Mutating a nanobody against an SCP2 domain-containing protein

The surface this nanobody covers combines a helix near the target's N-terminus with neighboring strands and loops, and it carries both positive and negative charges. The target is an SCP2 domain-containing protein from Candidatus Thorarchaeota, possibly one domain of a longer chain. Each effect described rests on a model's assessment of a predicted complex, so structures and outcomes alike are computed, not measured.

Target sequence: MTNDEIIAQIRELGKRFDDPKIQRRFKEFNKTLQFVFPDIDMQIYMRIGDAELLEVTEGTTDAEMTVTMDSAVFFRIMDKSESPMAAYQAGKLKTKGEVPDLLKLQKLML

Starting nanobody: QVQLVESGGGLVQAGGSLRLSCAASGSNGRIRQMGWYRQAPGKQRELVAAIHSGGGIKYADSVKGRFTLSRDNAKNTVYLQMNSLKPEDTAVYYCNVWARNDYWGQGTQVTVSS

This is the structural model for those sequences.
Amino acid sequence: MTNDEIIAQIRELGKRFDDPKIQRRFKEFNKTLQFVFPDIDMQIYMRIGDAELLEVTEGTTDAEMTVTMDSAVFFRIMDKSESPMAAYQAGKLKTKGEVPDLLKLQKLML
Amino acid sequence: QVQLVESGGGLVQAGGSLRLSCAASGSNGRIRQMGWYRQAPGKQRELVAAIHSGGGIKYADSVKGRFTLSRDNAKNTVYLQMNSLKPEDTAVYYCNVWARNDYWGQGTQVTVSS
Repeated sequence: MTNDEIIAQIRELGKRFDDPKIQRRFKEFNKTLQFVFPDIDMQIYMRIGDAELLEVTEGTTDAEMTVTMDSAVFFRIMDKSESPMAAYQAGKLKTKGEVPDLLKLQKLML
Repeated sequence: QVQLVESGGGLVQAGGSLRLSCAASGSNGRIRQMGWYRQAPGKQRELVAAIHSGGGIKYADSVKGRFTLSRDNAKNTVYLQMNSLKPEDTAVYYCNVWARNDYWGQGTQVTVSS
């Protein structure tokens, strides 16, 4: 898996904000997120503001939320062959951050 | 639909300079980020420099202090000034524009000889 494929998938995920239901859920949601992919030594910083994906940048930056998973898990979540909750329960996906924020983030990925 | 015009690549001796240009045209959509990636033979494509709509700029560690990204908002154009070039900067350089969709240029070869 290339790093640019992961960035492309995250940018595509940002199109979920075109959905009025997603827009309503993320109204006034202003948070930072880091994805960490240990298997390929990759970190991606993201900023979400007012129902929009504002920034996607490779690199390590302090963020309010962290989601850690291998890259293969990420791609299965994006292609919907594995749910974020199932991956979390199986120990394939780990999180750090406030629970309400993480639950809202899960809604973006469904 | 966004169309990208890249220019400025070429062959240069180590220690030299090049200036890359990428102009985005077509779509009226909001541009969220513009920048440059590069891909050397046998390596993955990597970020070189990017500027987001708020004006913040991110550089790869390997180019900090040598490369400068700038943007002309009126022309939706980004420039990459590449100074103190090294042979390891040799790569195909790709313009990337992220708006609603993600657009890539066809790439321009930069070759830095000893």

Numbering runs sequentially along each chain, without an antibody scheme. Mutations are always in the binder. Each design is compared with the baseline, the best design so far, which is initially the starting nanobody.

The first design combines R32K in CDR1 with D102N in CDR3. Binder Arg32 forms a salt bridge with target Glu52 and a hydrogen bond to the backbone of target Leu53, while binder Asp102 pairs with target Arg11. Together the mutations are predicted to impair binding. The model cannot place this variant reliably. Neutral asparagine gives up a charge pair and lysine offers fewer hydrogen bond donors than arginine, so either could contribute.

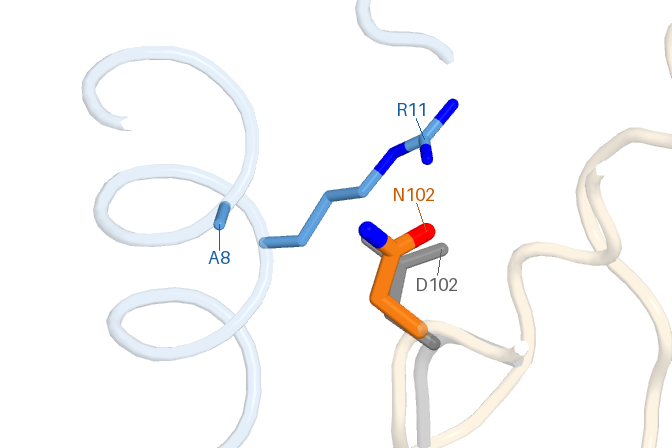
D102N overlaid on the baseline pose near target Ala8 and Arg11, with the old side chain gray, the new one orange and target residues blue. In every panel, a dashed line is a polar contact in that particular model; only those that persist from model to model count as bonds in the text.

R30T and R100Y replace two binder arginines: Arg30 in CDR1, which pairs with target Glu52, and Arg100 in CDR3, which pairs with target Asp18 while lying against the like-charged target Lys15. By the model, this design is less likely to bind. Its placement is uncertain. Losing two salt bridges plausibly outweighs any relief from repulsion.

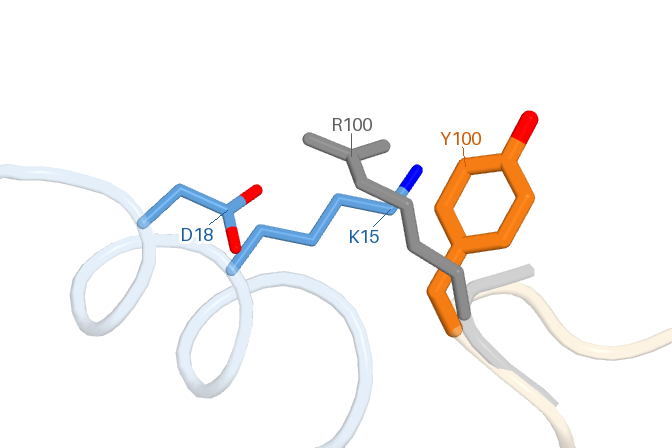
R100Y overlaid on the baseline pose, with target Lys15 and Asp18.

D102S changes only the CDR3 aspartate that rests against target Arg11 and pairs with its charge. The substitution is predicted to impair binding, and no dependable pose emerges. Serine, like the earlier asparagine, is polar but neutral, which suggests that the negative charge matters here.

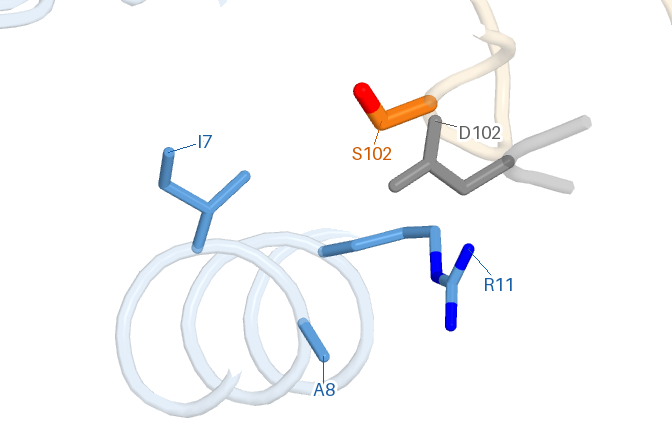
D102S beside target Ile7, Ala8 and Arg11.

Next come Q33A and W98Y. Binder Gln33 in CDR1 only grazes target Arg11, Val56 and Thr57, whereas binder Trp98 in CDR3 lies across target Arg11, Leu53, Glu55 and Val56. The pair leaves the nanobody less likely to bind, by the model, with no trustworthy placement. A smaller ring may cover this patch between helix and strand less well, though the loss of glutamine could also matter.

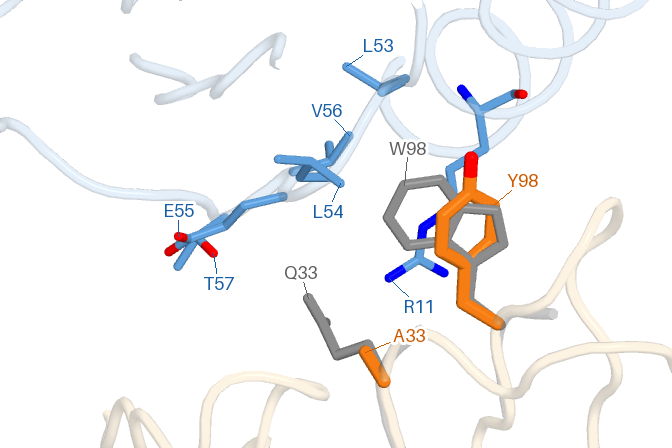
W98Y and Q33A overlaid on the baseline pose, with target Arg11 and the stretch from Leu53 to Thr57.

K58R exchanges one positive side chain for another in CDR2, where the lysine rests on target Thr57. This mutation is predicted to improve binding and enters the baseline. Binder Arg58 keeps that contact and adds a salt bridge to target Glu55 and a hydrogen bond to target Thr61. Its broad guanidinium group can engage several partners, which probably outweighs small losses elsewhere, including the hydrogen bond from binder Gln44 to the backbone of target Met1.

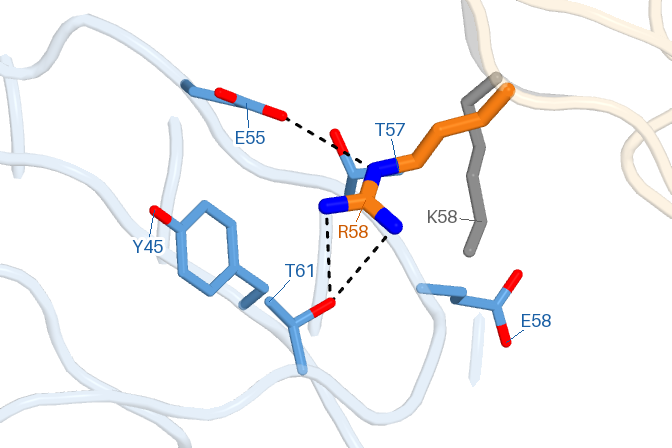
K58R among target Tyr45, Glu55, Thr57, Glu58 and Thr61.

G56R introduces a long, charged side chain at a CDR2 glycine with no persistent target contact. The model makes this design much less likely to bind and finds no reliable pose. Crowding or excess positive charge in the loop as it stands could be responsible, but there are no contacts to test either idea.

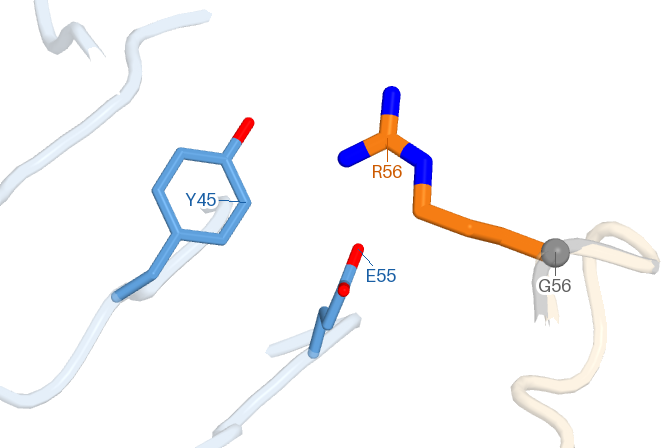
G56R overlaid on the baseline pose, near target Tyr45 and Glu55.

H52A trims a CDR2 histidine that sits against target Glu55. Predicted binding improves, and the alanine is carried forward. It still touches target Glu55, and binder Arg32 regains close contact with target Glu52, although binder Arg58 loses its bond to target Thr61 and binder Asp102 fits less closely against target Arg11. A smaller side chain may let the loops settle more comfortably against the strand.

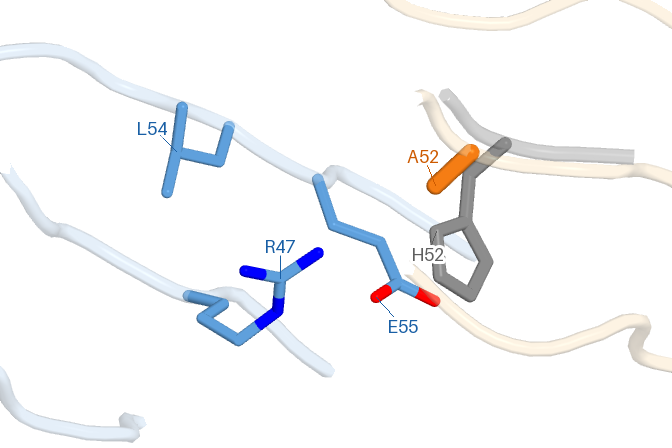
H52A with target Arg47, Leu54 and Glu55.

In CDR3, N101L replaces an asparagine that hydrogen bonds to target Lys15. The change is predicted to impair binding, so the baseline stands. Leucine only brushes the lysine, and binder Arg32 loosens against target Glu52. The likely cost is the missing oxygen that accepted the hydrogen bond.

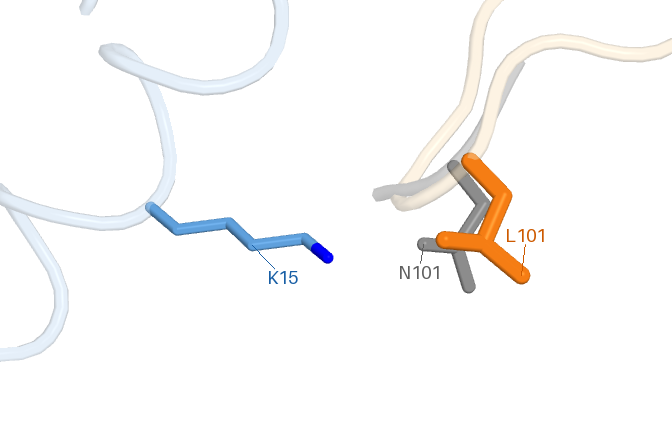
N101L beside target Lys15.

Q33L is paired with S53D. Binder Gln33 now leans on target Glu55 and hydrogen bonds to target Thr57 and the backbone of target Val56, while binder Ser53 in CDR2 just reaches target Arg47. Binding is far less likely by the model, which settles on no convincing pose. Leucine cannot make the glutamine's hydrogen bonds, a plausible cause, but the aspartate's share is unknown.

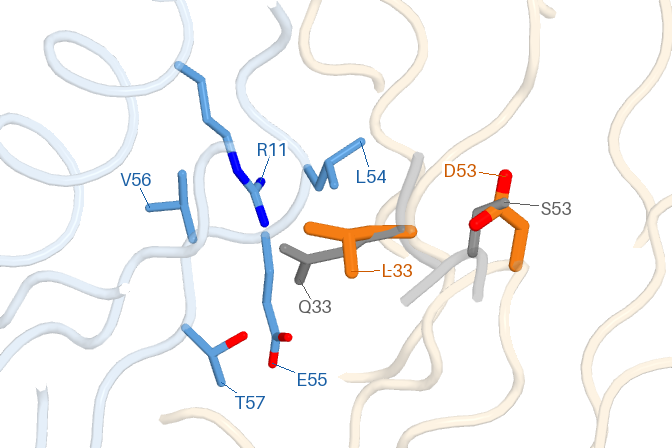
Q33L and S53D overlaid on the baseline pose, with target Arg11 and the stretch from Leu54 to Thr57.

Another design combines G54D with G56R in CDR2. Binder Gly54 has a glancing contact with target Arg47, and binder Gly56 has no steady partner. The combination is predicted to improve binding and becomes the baseline. Binder Asp54 forms a salt bridge with target Arg47, and binder Arg56 lies against that same arginine despite their like charges. The aspartate may offset the repulsion, which would explain why G56R fared so poorly before. However, H52A has also arrived since then, and G54D is not tested alone.

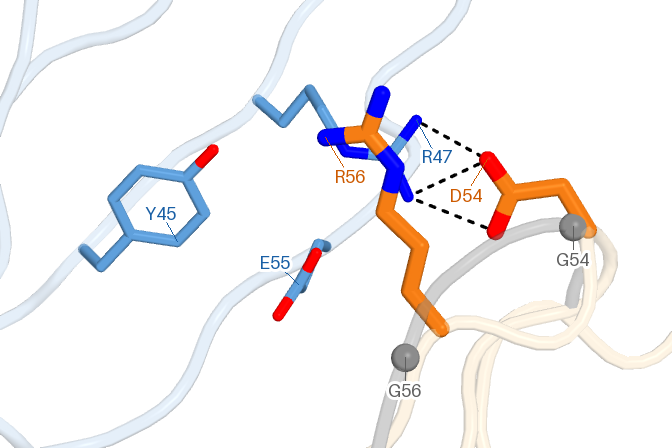
G54D and G56R with target Tyr45, Arg47 and Glu55.

N28I places a hydrophobic side chain at a CDR1 position with no lasting target contact. By the model, the nanobody is now more likely to bind, and the mutation is kept. The isoleucine also stays clear of the target, while in the binder's framework Gln44 comes to rest on target Asn3 and Leu47 on target Thr57. The effect is presumably indirect, and the contacts do not explain how it arises.

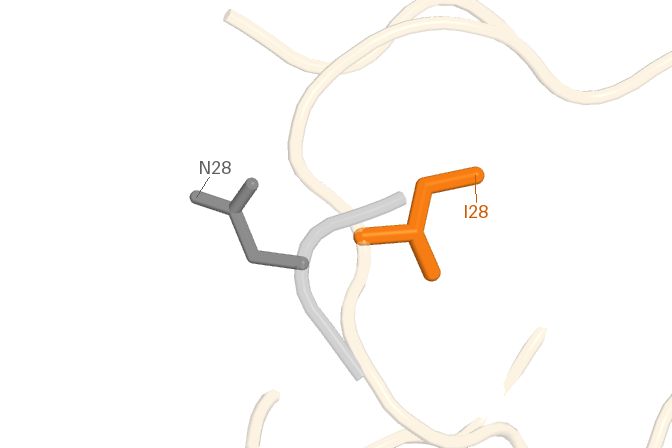
N28I, with no target residue near enough to be drawn.

R32K is now tried alone. In this baseline, binder Arg32 lies against target Gly14, hydrogen bonds to the backbones of target Gly14 and Leu53, and pairs with target Glu52. Lysine is predicted to impair binding and is not retained. It keeps the bond to target Leu53 and touches target Glu52, but loses the salt bridge and the contacts with target Gly14. Contacts shift in both directions elsewhere. Charge alone seems insufficient: arginine's branched tip can link helix and strand at once.

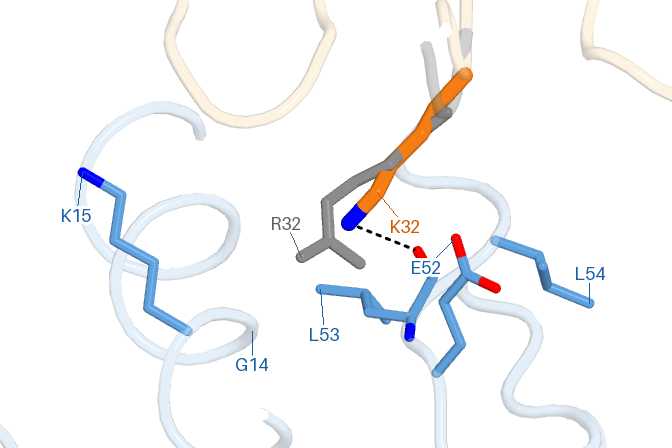
R32K among target Gly14, Lys15, Glu52, Leu53 and Leu54.

Q33R lengthens and charges the binder residue that rests on target Glu55 and bonds to the backbone of target Val56. The predicted result is severely impaired binding, with no credible placement. Arginine may be too bulky here, or repelled by the nearby target Arg11. Designs with alanine or leucine at this position also fell behind, though each carried a second mutation.

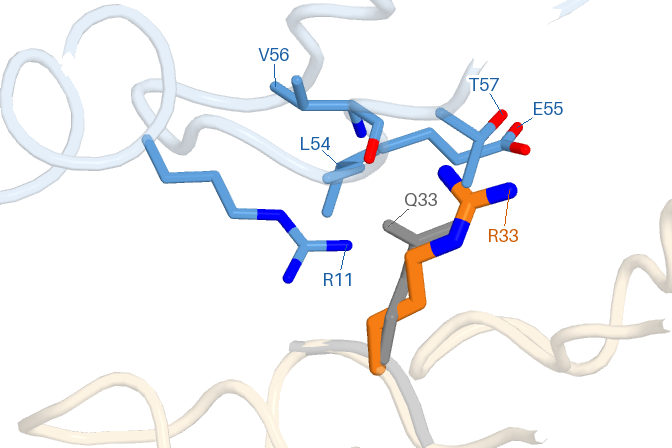
Q33R overlaid on the baseline pose, with target Arg11 and the stretch from Leu54 to Thr57.

A50E puts an acid in place of a CDR2 alanine that lightly touches target Thr57. The model rates this design much less likely to bind. Binder Glu50 does form a salt bridge with target Arg11, but binder Tyr37 loses its hydrogen bond to that arginine, and binder Arg32 lets go of target Gly14. The new pair probably disrupts an existing network and may be costly to bury.

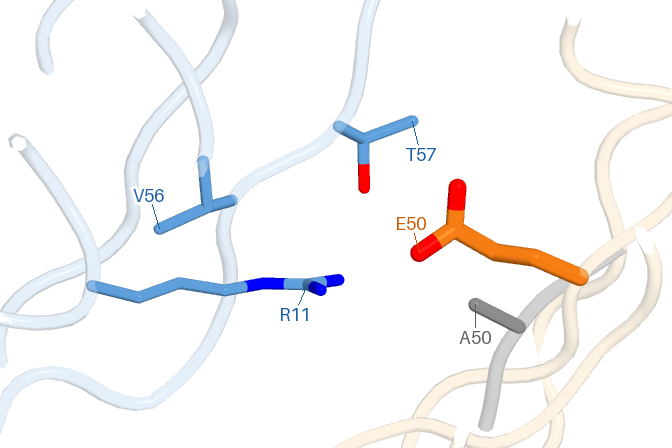
A50E with target Arg11, Val56 and Thr57.

A52F and R58K both alter CDR2. Binder Ala52 contacts target Glu55, and binder Arg58 now lies on target Tyr45 and hydrogen bonds to target Thr57. The two are predicted to impair binding, leaving the baseline unchanged. Phenylalanine touches target Glu55 and Thr57, but binder Gln33 loses its contact with target Glu55. Lysine keeps the hydrogen bond and pairs with target Glu55 while leaving target Tyr45. The result fits the earlier preferences for alanine and arginine here, without separating them.

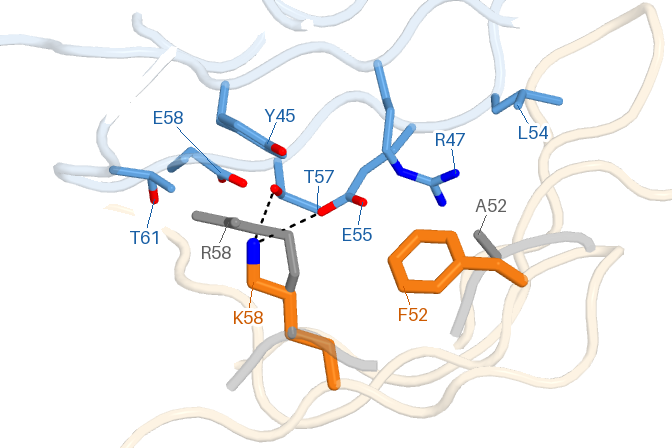
A52F and R58K with nearby target residues, including Tyr45, Glu55 and Thr57.

D54Y and R100W substitute aromatic rings for binder Asp54, which pairs with target Arg47, and binder Arg100, which pairs with target Asp18 beside target Lys15. Predicted binding is sharply impaired, and the pose is unresolved. The likely reason is that neither ring can replace a salt bridge, though their individual costs are unknown.

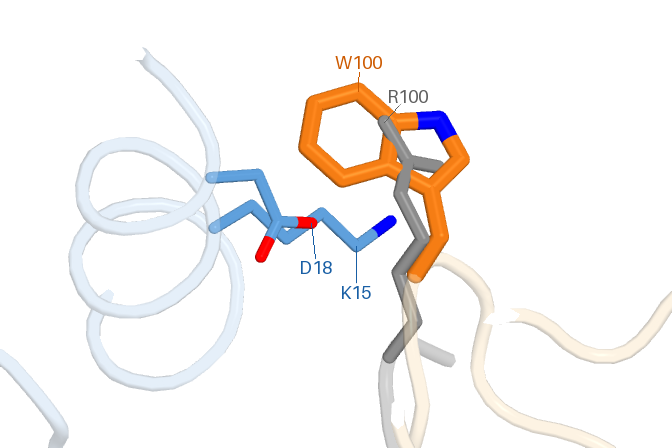
R100W beside target Lys15 and Asp18.

The best design overall carries N28I, H52A, G54D, G56R and K58R. By the model, it is far more likely to bind than the starting nanobody, and its interface is predicted with confidence.

Final nanobody: QVQLVESGGGLVQAGGSLRLSCAASGSIGRIRQMGWYRQAPGKQRELVAAIASDGRIRYADSVKGRFTLSRDNAKNTVYLQMNSLKPEDTAVYYCNVWARNDYWGQGTQVTVSS

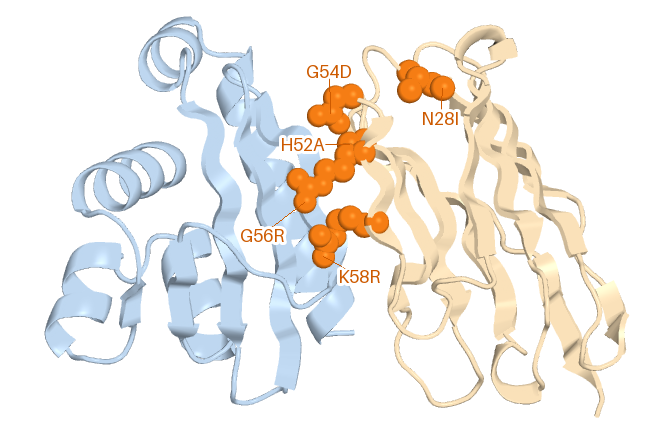
The final complex, with the target pale blue, the binder pale orange and the side chains that differ from the start as orange spheres.

Along the target's helix, the predictions favor an acid at binder position 102 facing target Arg11, which binder Tyr37 and Asn96 also hydrogen bond, and a hydrogen bond acceptor at 101 for target Lys15. They favor arginine at binder position 32, spanning target Gly14, Glu52 and Leu53. Binder Trp98 and the salt bridges from binder Arg30 and Arg100 also appear worth keeping, though they were only changed alongside other residues.

Along the strands, the predictions favor glutamine at binder position 33, a small residue at 52, and arginine at 58 near target Tyr45 and Thr57. Binder Asp54 and Arg56 are favored as a pair around target Arg47, with the arginine also reaching target Tyr45 and Glu55 in the final design. Away from the interface, isoleucine is preferred at binder position 28. The predictions argue against removing established charge pairs, replacing hydrogen bonding amides with leucine, and forcing large charged side chains into binder positions 33 or 50, even where a new salt bridge can form.